The site on this target, a resolvase/invertase-type recombinase catalytic domain from Lacrimispora, posed a mixed chemical problem. A helix carrying both positive and negative charges lay beside a loop and strand that offered nonpolar side chains and backbone groups. A nanobody had to complement both surfaces at once.

Target sequence: MKTDNKKSVSRNAWIYCRVASNENNSIEMQRDRLIRFANERGFNIAGISQDIGSGLDFSRKGLAETKKAVCSKNADVVLVFNVSRIGRDTLKTTAYMKELNTLGAEFLSPTDGTIDIDFLEDAISRYYIKELS

Starting nanobody: QVQLVESGGGLVQVGGSLRLSCVVSGSNERIPYMGWYRQAPGKRREMVADIFNGGNTNYAGSVKGRFTISRDNAKKTSYLQMNNVKPEDTGVYYCRLIVSDSYWGQGTQVTVSS

Predicted complex (target, then binder):
């Protein structure tokens, strides 16, 4: 028997949004785009968290909620519009993503595709080594 | 071709209950997002409740504990159970869904009388 069910296996996605300020419903627009992206990829949407605030502040409640969803195995994919939504500090952003990746989550973006966290870590390490030499 | 048919609006007394329904037709696609919004006279349309295809729900603070959103994926239907209604719940209630695009119903009036 042939099966056409390969695409029916759904992953559970958590949507994370952030804007510095919510002008012209900008966070709602980001949210809606990510809902459509999840649907395009066939994901179940496990939930959403969002922050209005600086990308330099990693104590944001929405980041904590996203981590909780991954820790509890409620989600195995985190959807962000792009990496800068997670943060504007490269080291802290990469560390956050690596932590969640170690807990079993993949990061996806409609603009960046699958985010290669190991590549980002390698780039940072090579920059640091170059600066020391 | 996507159509939303809302029902269940009307007059309800303070402290009473009302159940709104929204039936989606014209699409065979799964619906990742279904929501209910409302607009009182002279106010902006606001989200009341929404539900994702994974079952997660969100509520406006003003209705939390009193309203319950649910969905029946087989019937492509969203429900808003409104309990212990208050005068401030009066308004036009709109069904919304997101698939490839965002769709809105025409609205159903809910009027809470004392």
């Amino acid at each position: 028997m042939k099966t056409d069910n390969k695409k029916s296996v759904s992953r559970n996605a958590w949507i994370y949004c952030r804007v510095a300020s919510n002008e012209n419903n900008s966070i709602e627009m980001q949210r809606d785009r990510l809902i459509r992206f999840a649907n395009e990829r066939g994901f179940n949407i496990a939930g959403i968290s969002q922050d209005i605030g600086s990308g330099l502040d990693f104590s944001r409640k929405g980041l904590a909620e996203t981590k909780k969803a991954v820790c509890s195995k409620n989600a195995d994919v985190v959807l962000v519009f792009n990496v800068s939504r997670i943060g504007r500090d490269t080291l802290k952003t990469t560390a956050y993503m690596k932590e969640l990746n170690t807990l079993g989550a993949e990061f996806l973006s409609p603009t960046d595709g699958t985010i290669d966290i190991d590549f980002l870590e390698d780039a940072i390490s090579r920059y640091y080594i170059k600066e020391l030499s | 071709q996507v159509q939303l048919v809302e029902s269940g609006g009307g007059l309800v007394q303070v402290g009473g209950s009302l159940r709104l329904s929204c039936v989606v037709s014209g699409s065979n696609e799964r619906i990742p997002y279904m929501g209910w919004y409302r607009q009182a006279p002279g106010k902006r349309r606001e989200m009341v409740a929404d539900i994702f295809n994974g079952g997660n729900t969100n509520y406006a603070g003003s209705v939390k504990g009193r309203f319950t959103i649910s969905r029946d994926n087989a019937k492509k239907t969203s429900y808003l159970q409104m309990n212990n209604v208050k005068p401030e719940d009066t308004g036009v209630y709109y069904c919304r869904l997101i698939v490839s695009d965002s769709y809105w119903g025409q609205g159903t009036q809910v009027t809470v009388s004392s």

Residues are numbered sequentially along each chain, not by an antibody convention. None of these binders was made or assayed; all structures and binding effects were computed. Every change was made in the binder.

## Variant 1: position 99

The change p.Val99Ser replaced a CDR3 residue that only grazed target Arg36 and Asn39. Afterward, the binder was predicted to bind tighter, and it became the running best. Ser99 remained peripheral, while binder framework residue Tyr37 gained a hydrogen bond to target Arg31. The benefit may have been indirect.

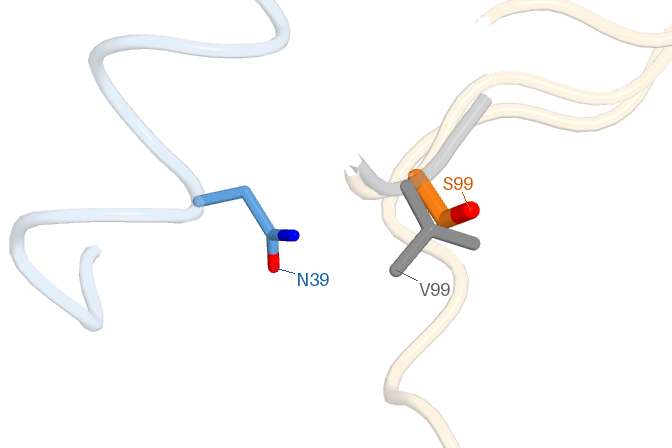
The change p.Val99Ser near target Asn39, with the old side chain gray, the new one orange and target residues blue. Throughout, dashed lines are the polar contacts of just the one model drawn; the text goes by what most predictions agree on, which may be fewer bonds.

## Variant 2: positions 54 and 101

In p.Gly54Asn + p.Asp101Ser, the original CDR2 glycine brushed target Ile45, and the CDR3 aspartate brushed target Arg36. The predicted interface was far worse than the running best's. No reliable binding pose emerged. Glycine permits backbone angles that other residues resist, so CDR2 may have been strained, although either change could have been responsible.

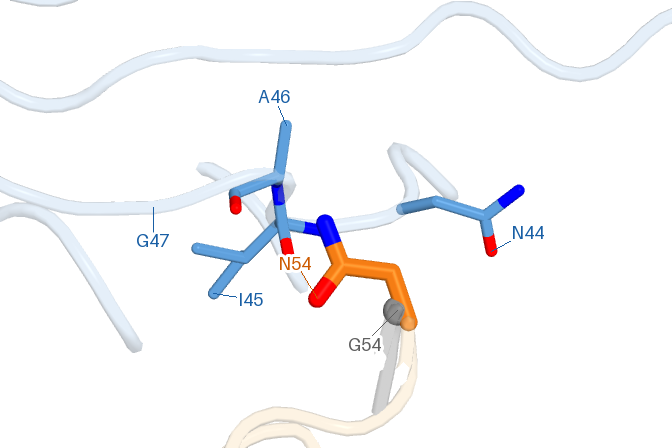
The change p.Gly54Asn, overlaid on the earlier pose, near target Asn44, Ile45, Ala46 and Gly47.

## Variant 3: positions 50 and 98

The pair p.Asp50Glu + p.Ile98Arg altered a CDR2 aspartate, now only marginally touching target Arg31, and a CDR3 isoleucine resting against target Asp32 and Ile35. Binding was expected to be much weaker than the running best's. The model could not place the binder with confidence. A long, charged arginine may have fitted poorly where isoleucine had packed, but the pair did not isolate that effect.

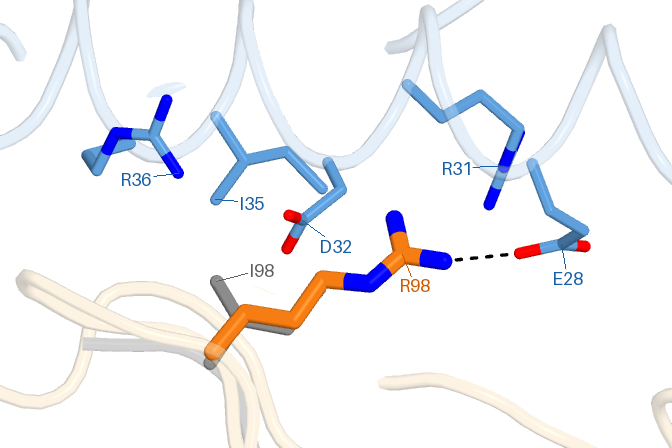
The change p.Ile98Arg near target Glu28, Arg31, Asp32, Ile35 and Arg36.

## Variant 4: position 54

The single change p.Gly54Asp added a side chain at the glycine bordering target Ile45. Predicted affinity fell sharply, and no dependable pose was found. Together with variant 2, this suggested that the position needed glycine's small size or backbone freedom.

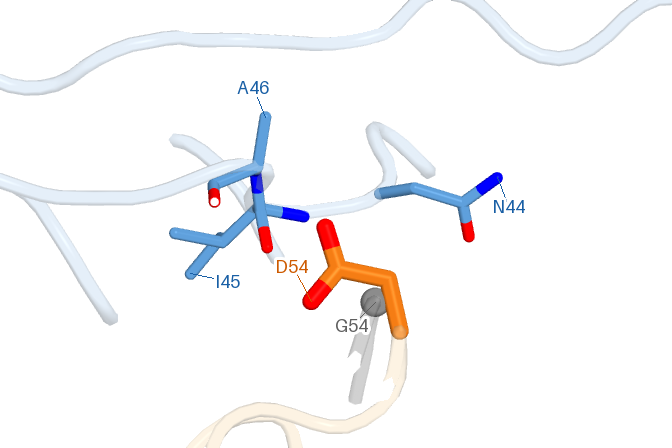
The change p.Gly54Asp, overlaid on the earlier pose, near target Asn44, Ile45 and Ala46.

## Variant 5: positions 30 and 52

Next came p.Arg30Leu + p.Phe52Leu. In CDR1, Arg30 had hydrogen-bonded to target Asn39 and the backbone of Gly42 and Phe43; in CDR2, Phe52 had packed against target Ile35, Ile45 and Ile48. The prediction was a large regression from the running best, with no credible pose. Polar contacts and an aromatic ring had been removed together, so their effects could not be separated.

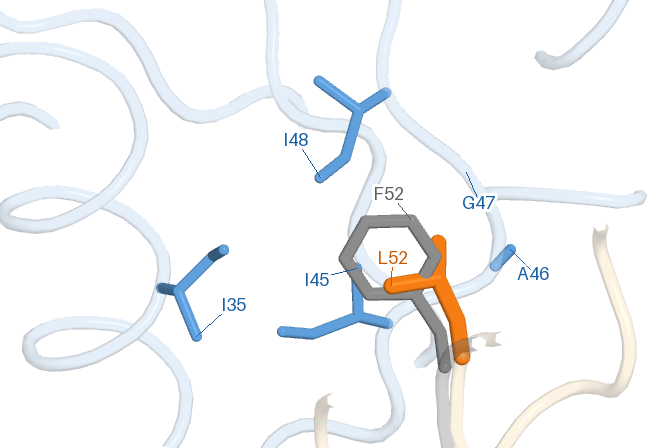
The change p.Phe52Leu near target Ile35, Ile45 and Ile48.

## Variant 6: positions 30 and 53

The pair p.Arg30Tyr + p.Asn53Leu replaced the same arginine and a CDR2 asparagine hydrogen-bonded to the backbone of target Ile45. Against the running best, this variant lost heavily on predicted affinity. Its placement was uncertain. Disturbing two sets of backbone contacts at once may have been too costly.

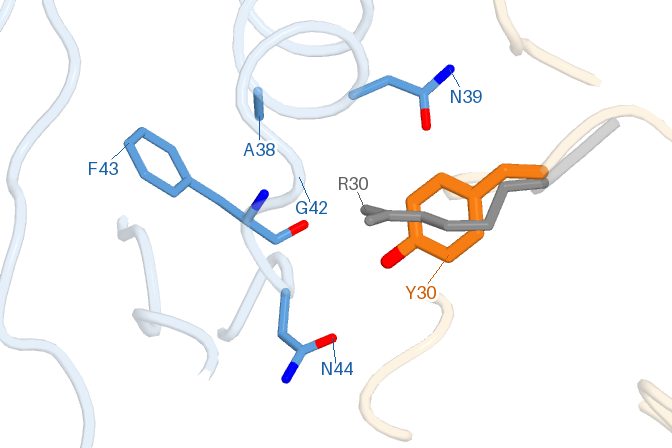
The change p.Arg30Tyr, overlaid on the earlier pose, near target Asn39, Gly42 and Phe43.

## Variant 7: position 50

On its own, p.Asp50Glu lengthened the acid that scarcely reached target Arg31. The binder was predicted to bind tighter and became the running best, now carrying Ser99 and Glu50.

Glu50 formed a salt bridge with Arg31, probably helped by its extra methylene group. Binder Tyr37 switched its hydrogen bond to target Glu28, and binder Asn56 gained one to the backbone of target Ala46. A close approach between the like charges of binder Arg96 and target Arg31 also disappeared. In hindsight, Arg98 was the likely problem in variant 3.

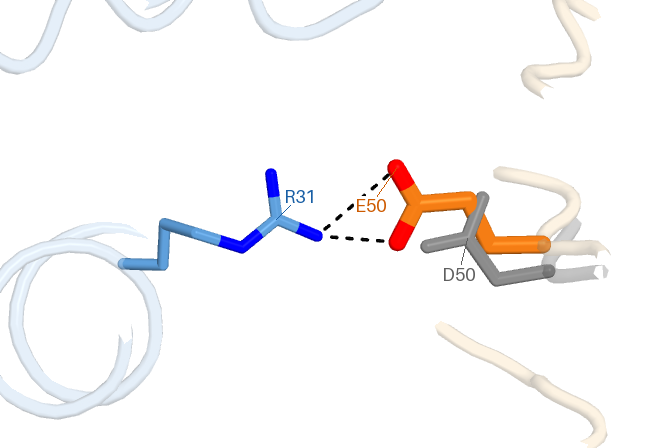
The change p.Asp50Glu beside target Arg31.

## Variant 8: position 33

The change p.Tyr33His replaced a CDR1 ring lying against target Ile35. The modelled interface was far worse than the running best's. His33 still packed on Ile35, but the pose shifted, and binder Arg30 lost contacts with target Asn39, Gly42 and Phe43. Tyrosine's larger ring may have helped set the binder's orientation.

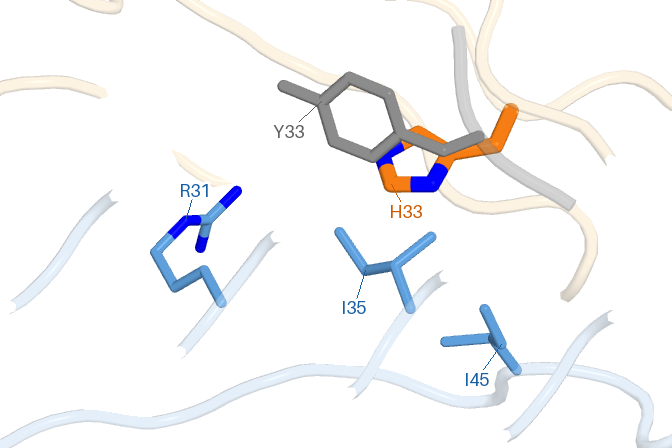
The change p.Tyr33His near target Arg31, Ile35 and Ile45.

## Variant 9: positions 33 and 53

In p.Tyr33Leu + p.Asn53Asp, the tyrosine on target Ile35 was replaced along with the asparagine that touched target Asn44 and bonded to the Ile45 backbone. Binding was expected to be much weaker. Leu33 and Asp53 made only glancing contacts, and binder Tyr37 and Arg96 both lost their bonds to target Glu28. Leucine lacks tyrosine's reach, and aspartate lacks asparagine's donor group; either could have mattered.

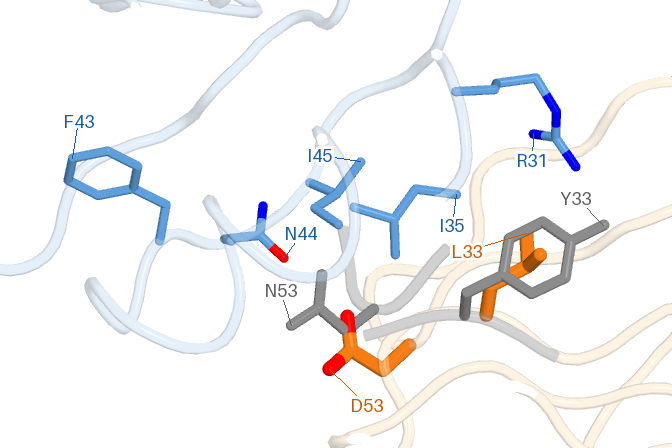
The changes p.Tyr33Leu + p.Asn53Asp near target Arg31, Ile35, Asn44 and Ile45.

## Variant 10: position 98

The change p.Ile98Tyr put a ring where isoleucine packed against target Ile35 and Arg36. Predicted affinity dropped steeply, and no convincing pose remained. As with arginine, the side chain was probably too large for this spot against the helix.

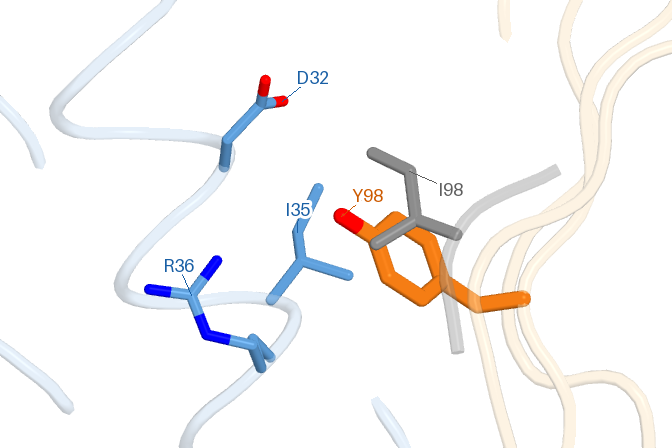
The change p.Ile98Tyr near target Asp32, Ile35 and Arg36.

## Variant 11: positions 30 and 52

The pair p.Arg30Ile + p.Phe52Leu removed the arginine bonded to target Asn39 and Phe43, and the ring now resting on target Ile45, Gly47 and Ile48. The prediction showed little difference from the running best, which was retained.

Ile30 made no lasting contact, but Leu52 kept all three packing partners. New hydrogen bonds, from binder Asn53 to the target Phe43 backbone and from the binder Ile98 backbone to target Asn39, may have compensated. Neither original residue was therefore indispensable. The contrast with variant 5 could reflect Glu50 or the different residue at position 30.

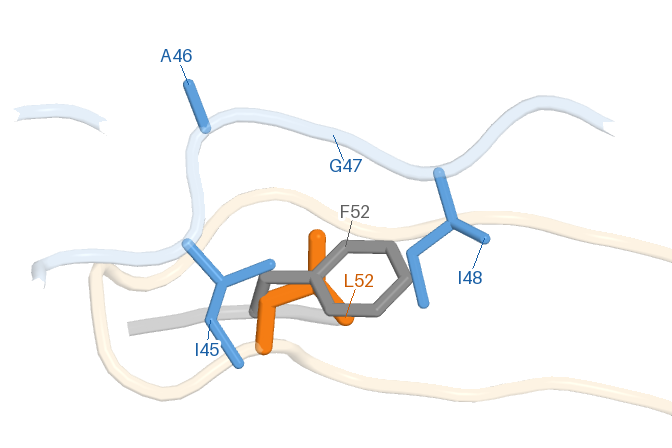
The change p.Phe52Leu near target Ile45, Gly47 and Ile48.

## Variant 12: position 99

The change p.Ser99Thr added a methyl group to the serine skirting target Arg36 and Asn39. The variant roughly tied on predicted affinity, so serine was kept. Thr99 hydrogen-bonded to Asn39 through its backbone, an interaction that does not itself require threonine's side chain.

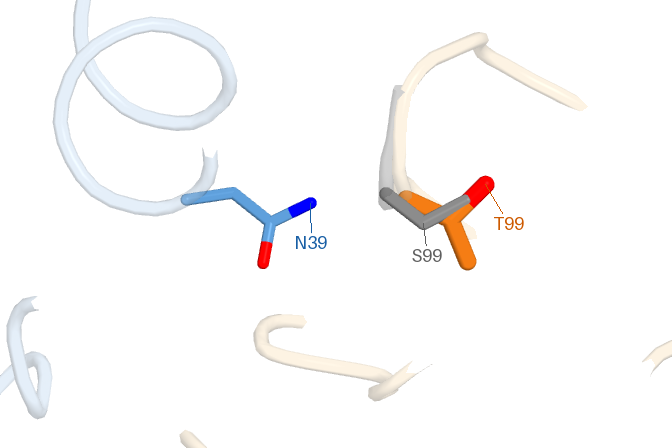
The change p.Ser99Thr near target Asn39.

## Variant 13: positions 33 and 50

The pair p.Tyr33Arg + p.Glu50Asp altered the ring on target Ile35 and the acid paired with target Arg31. The binder was predicted to bind far more loosely, without a trustworthy pose. Earlier designs had tolerated Asp50, which cast suspicion on Arg33, a positive charge near both nonpolar Ile35 and positive Arg31. The shorter acid may have added to the loss.

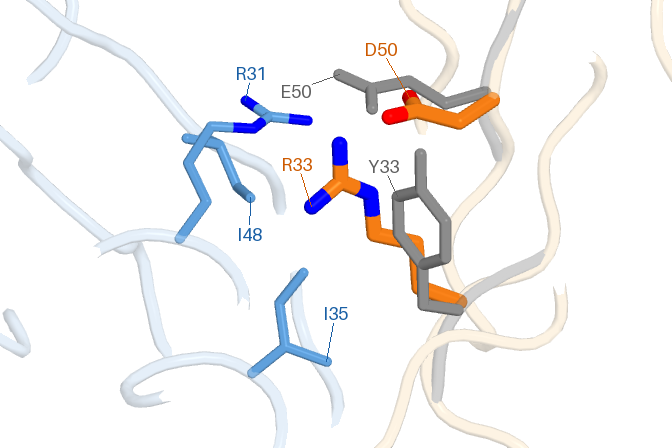
The changes p.Tyr33Arg + p.Glu50Asp, overlaid on the earlier pose, near target Arg31, Ile35 and Ile48.

## Variant 14: positions 53 and 56

In p.Asn53Arg + p.Asn56Phe, two CDR2 asparagines were replaced, which had hydrogen-bonded to the backbone of target Ile45 and Ala46, respectively. The predicted interface was better, and this variant became the running best.

Arg53 held no stable contact, whereas Phe56 packed against target Trp14, Ala46 and Gly47. Binder Phe52 regained contact with target Ile35, while binder Arg30 lost some of its contacts. Burying an aromatic ring beside Trp14 plausibly outweighed the lost hydrogen bonds, although neither change was tried alone.

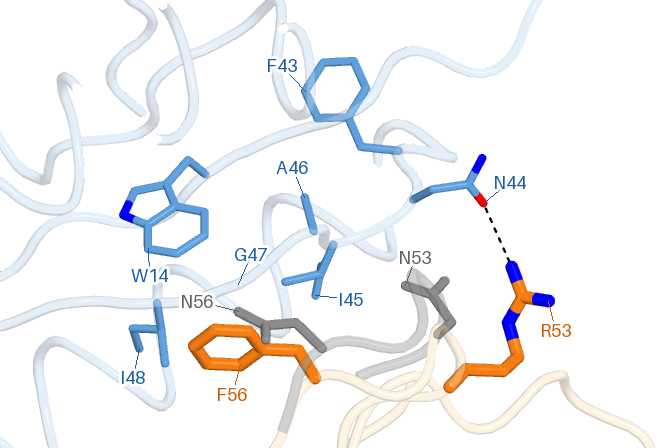
The changes p.Asn53Arg + p.Asn56Phe near target Trp14, Asn44, Ile45, Ala46 and Gly47.

## Variant 15: positions 32 and 102

The pair p.Pro32Thr + p.Ser102Leu replaced a CDR1 proline resting on target Asn39 and a CDR3 serine hydrogen-bonded to target Asp32. Binding was expected to be much weaker than the running best's.

Thr32 hydrogen-bonded to Asn39 and reached target Ile45, while Leu102 packed against target Asp32 and Arg36. These added contacts did not explain the result. Losing proline's rigidity, or giving a carboxylate a nonpolar neighbor, may have been the cost.

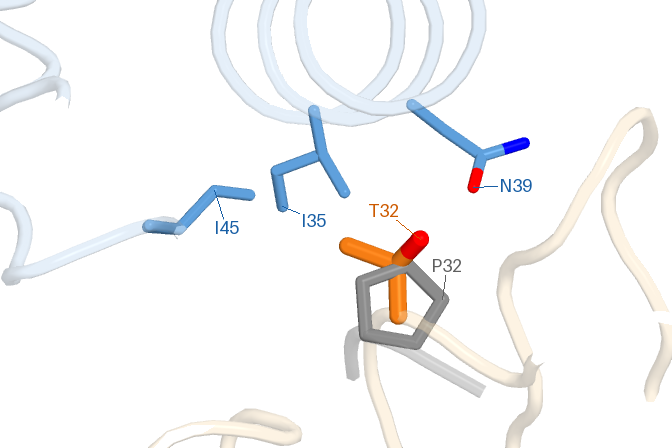
The change p.Pro32Thr near target Ile35, Asn39 and Ile45.

## What the predictions favored

The best design was variant 14, carrying p.Asp50Glu + p.Asn53Arg + p.Asn56Phe + p.Val99Ser. It had a confidently modelled interface and was predicted to bind far better than the starting nanobody.

Final nanobody: QVQLVESGGGLVQVGGSLRLSCVVSGSNERIPYMGWYRQAPGKRREMVAEIFRGGFTNYAGSVKGRFTISRDNAKKTSYLQMNNVKPEDTGVYYCRLISSDSYWGQGTQVTVSS

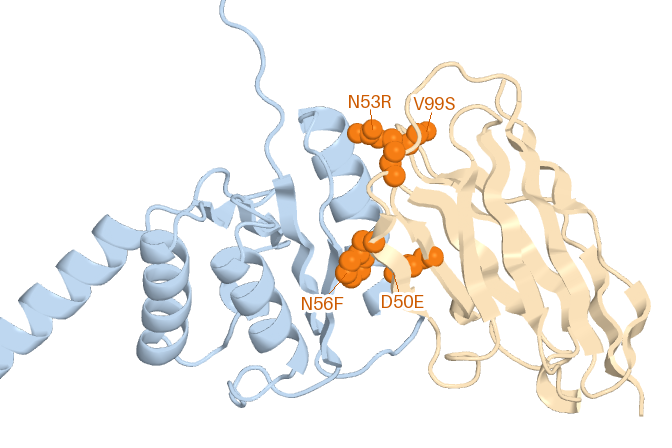
The whole final complex, with the target pale blue, the binder pale orange and side chains that differ from the start as orange spheres.

Along the target's helix, the predictions favored complementary polar partners: binder Glu50 for Arg31, Arg96 for Glu28 and Asp32, Tyr37 for Glu28, and Ser102 for Asp32. Target Ile35 was best covered by binder Tyr33 and a compact Ile98. Near target Asn39, the favored design kept Pro32 and had a small hydroxyl-bearing residue at 99.

Along the target's loop and strands, the predictions favored nonpolar packing: phenylalanine, or in one setting leucine, at binder position 52 against Ile45 and Ile48, and phenylalanine at 56, introduced together with Arg53, beside Trp14. The hydrogen bonds of binder Arg30 and Asn53 were dispensable in some settings. The predictions argued against adding a side chain at binder Gly54, enlarging Ile98, replacing Tyr33 with a smaller or charged residue, and changing Pro32 and Ser102 together.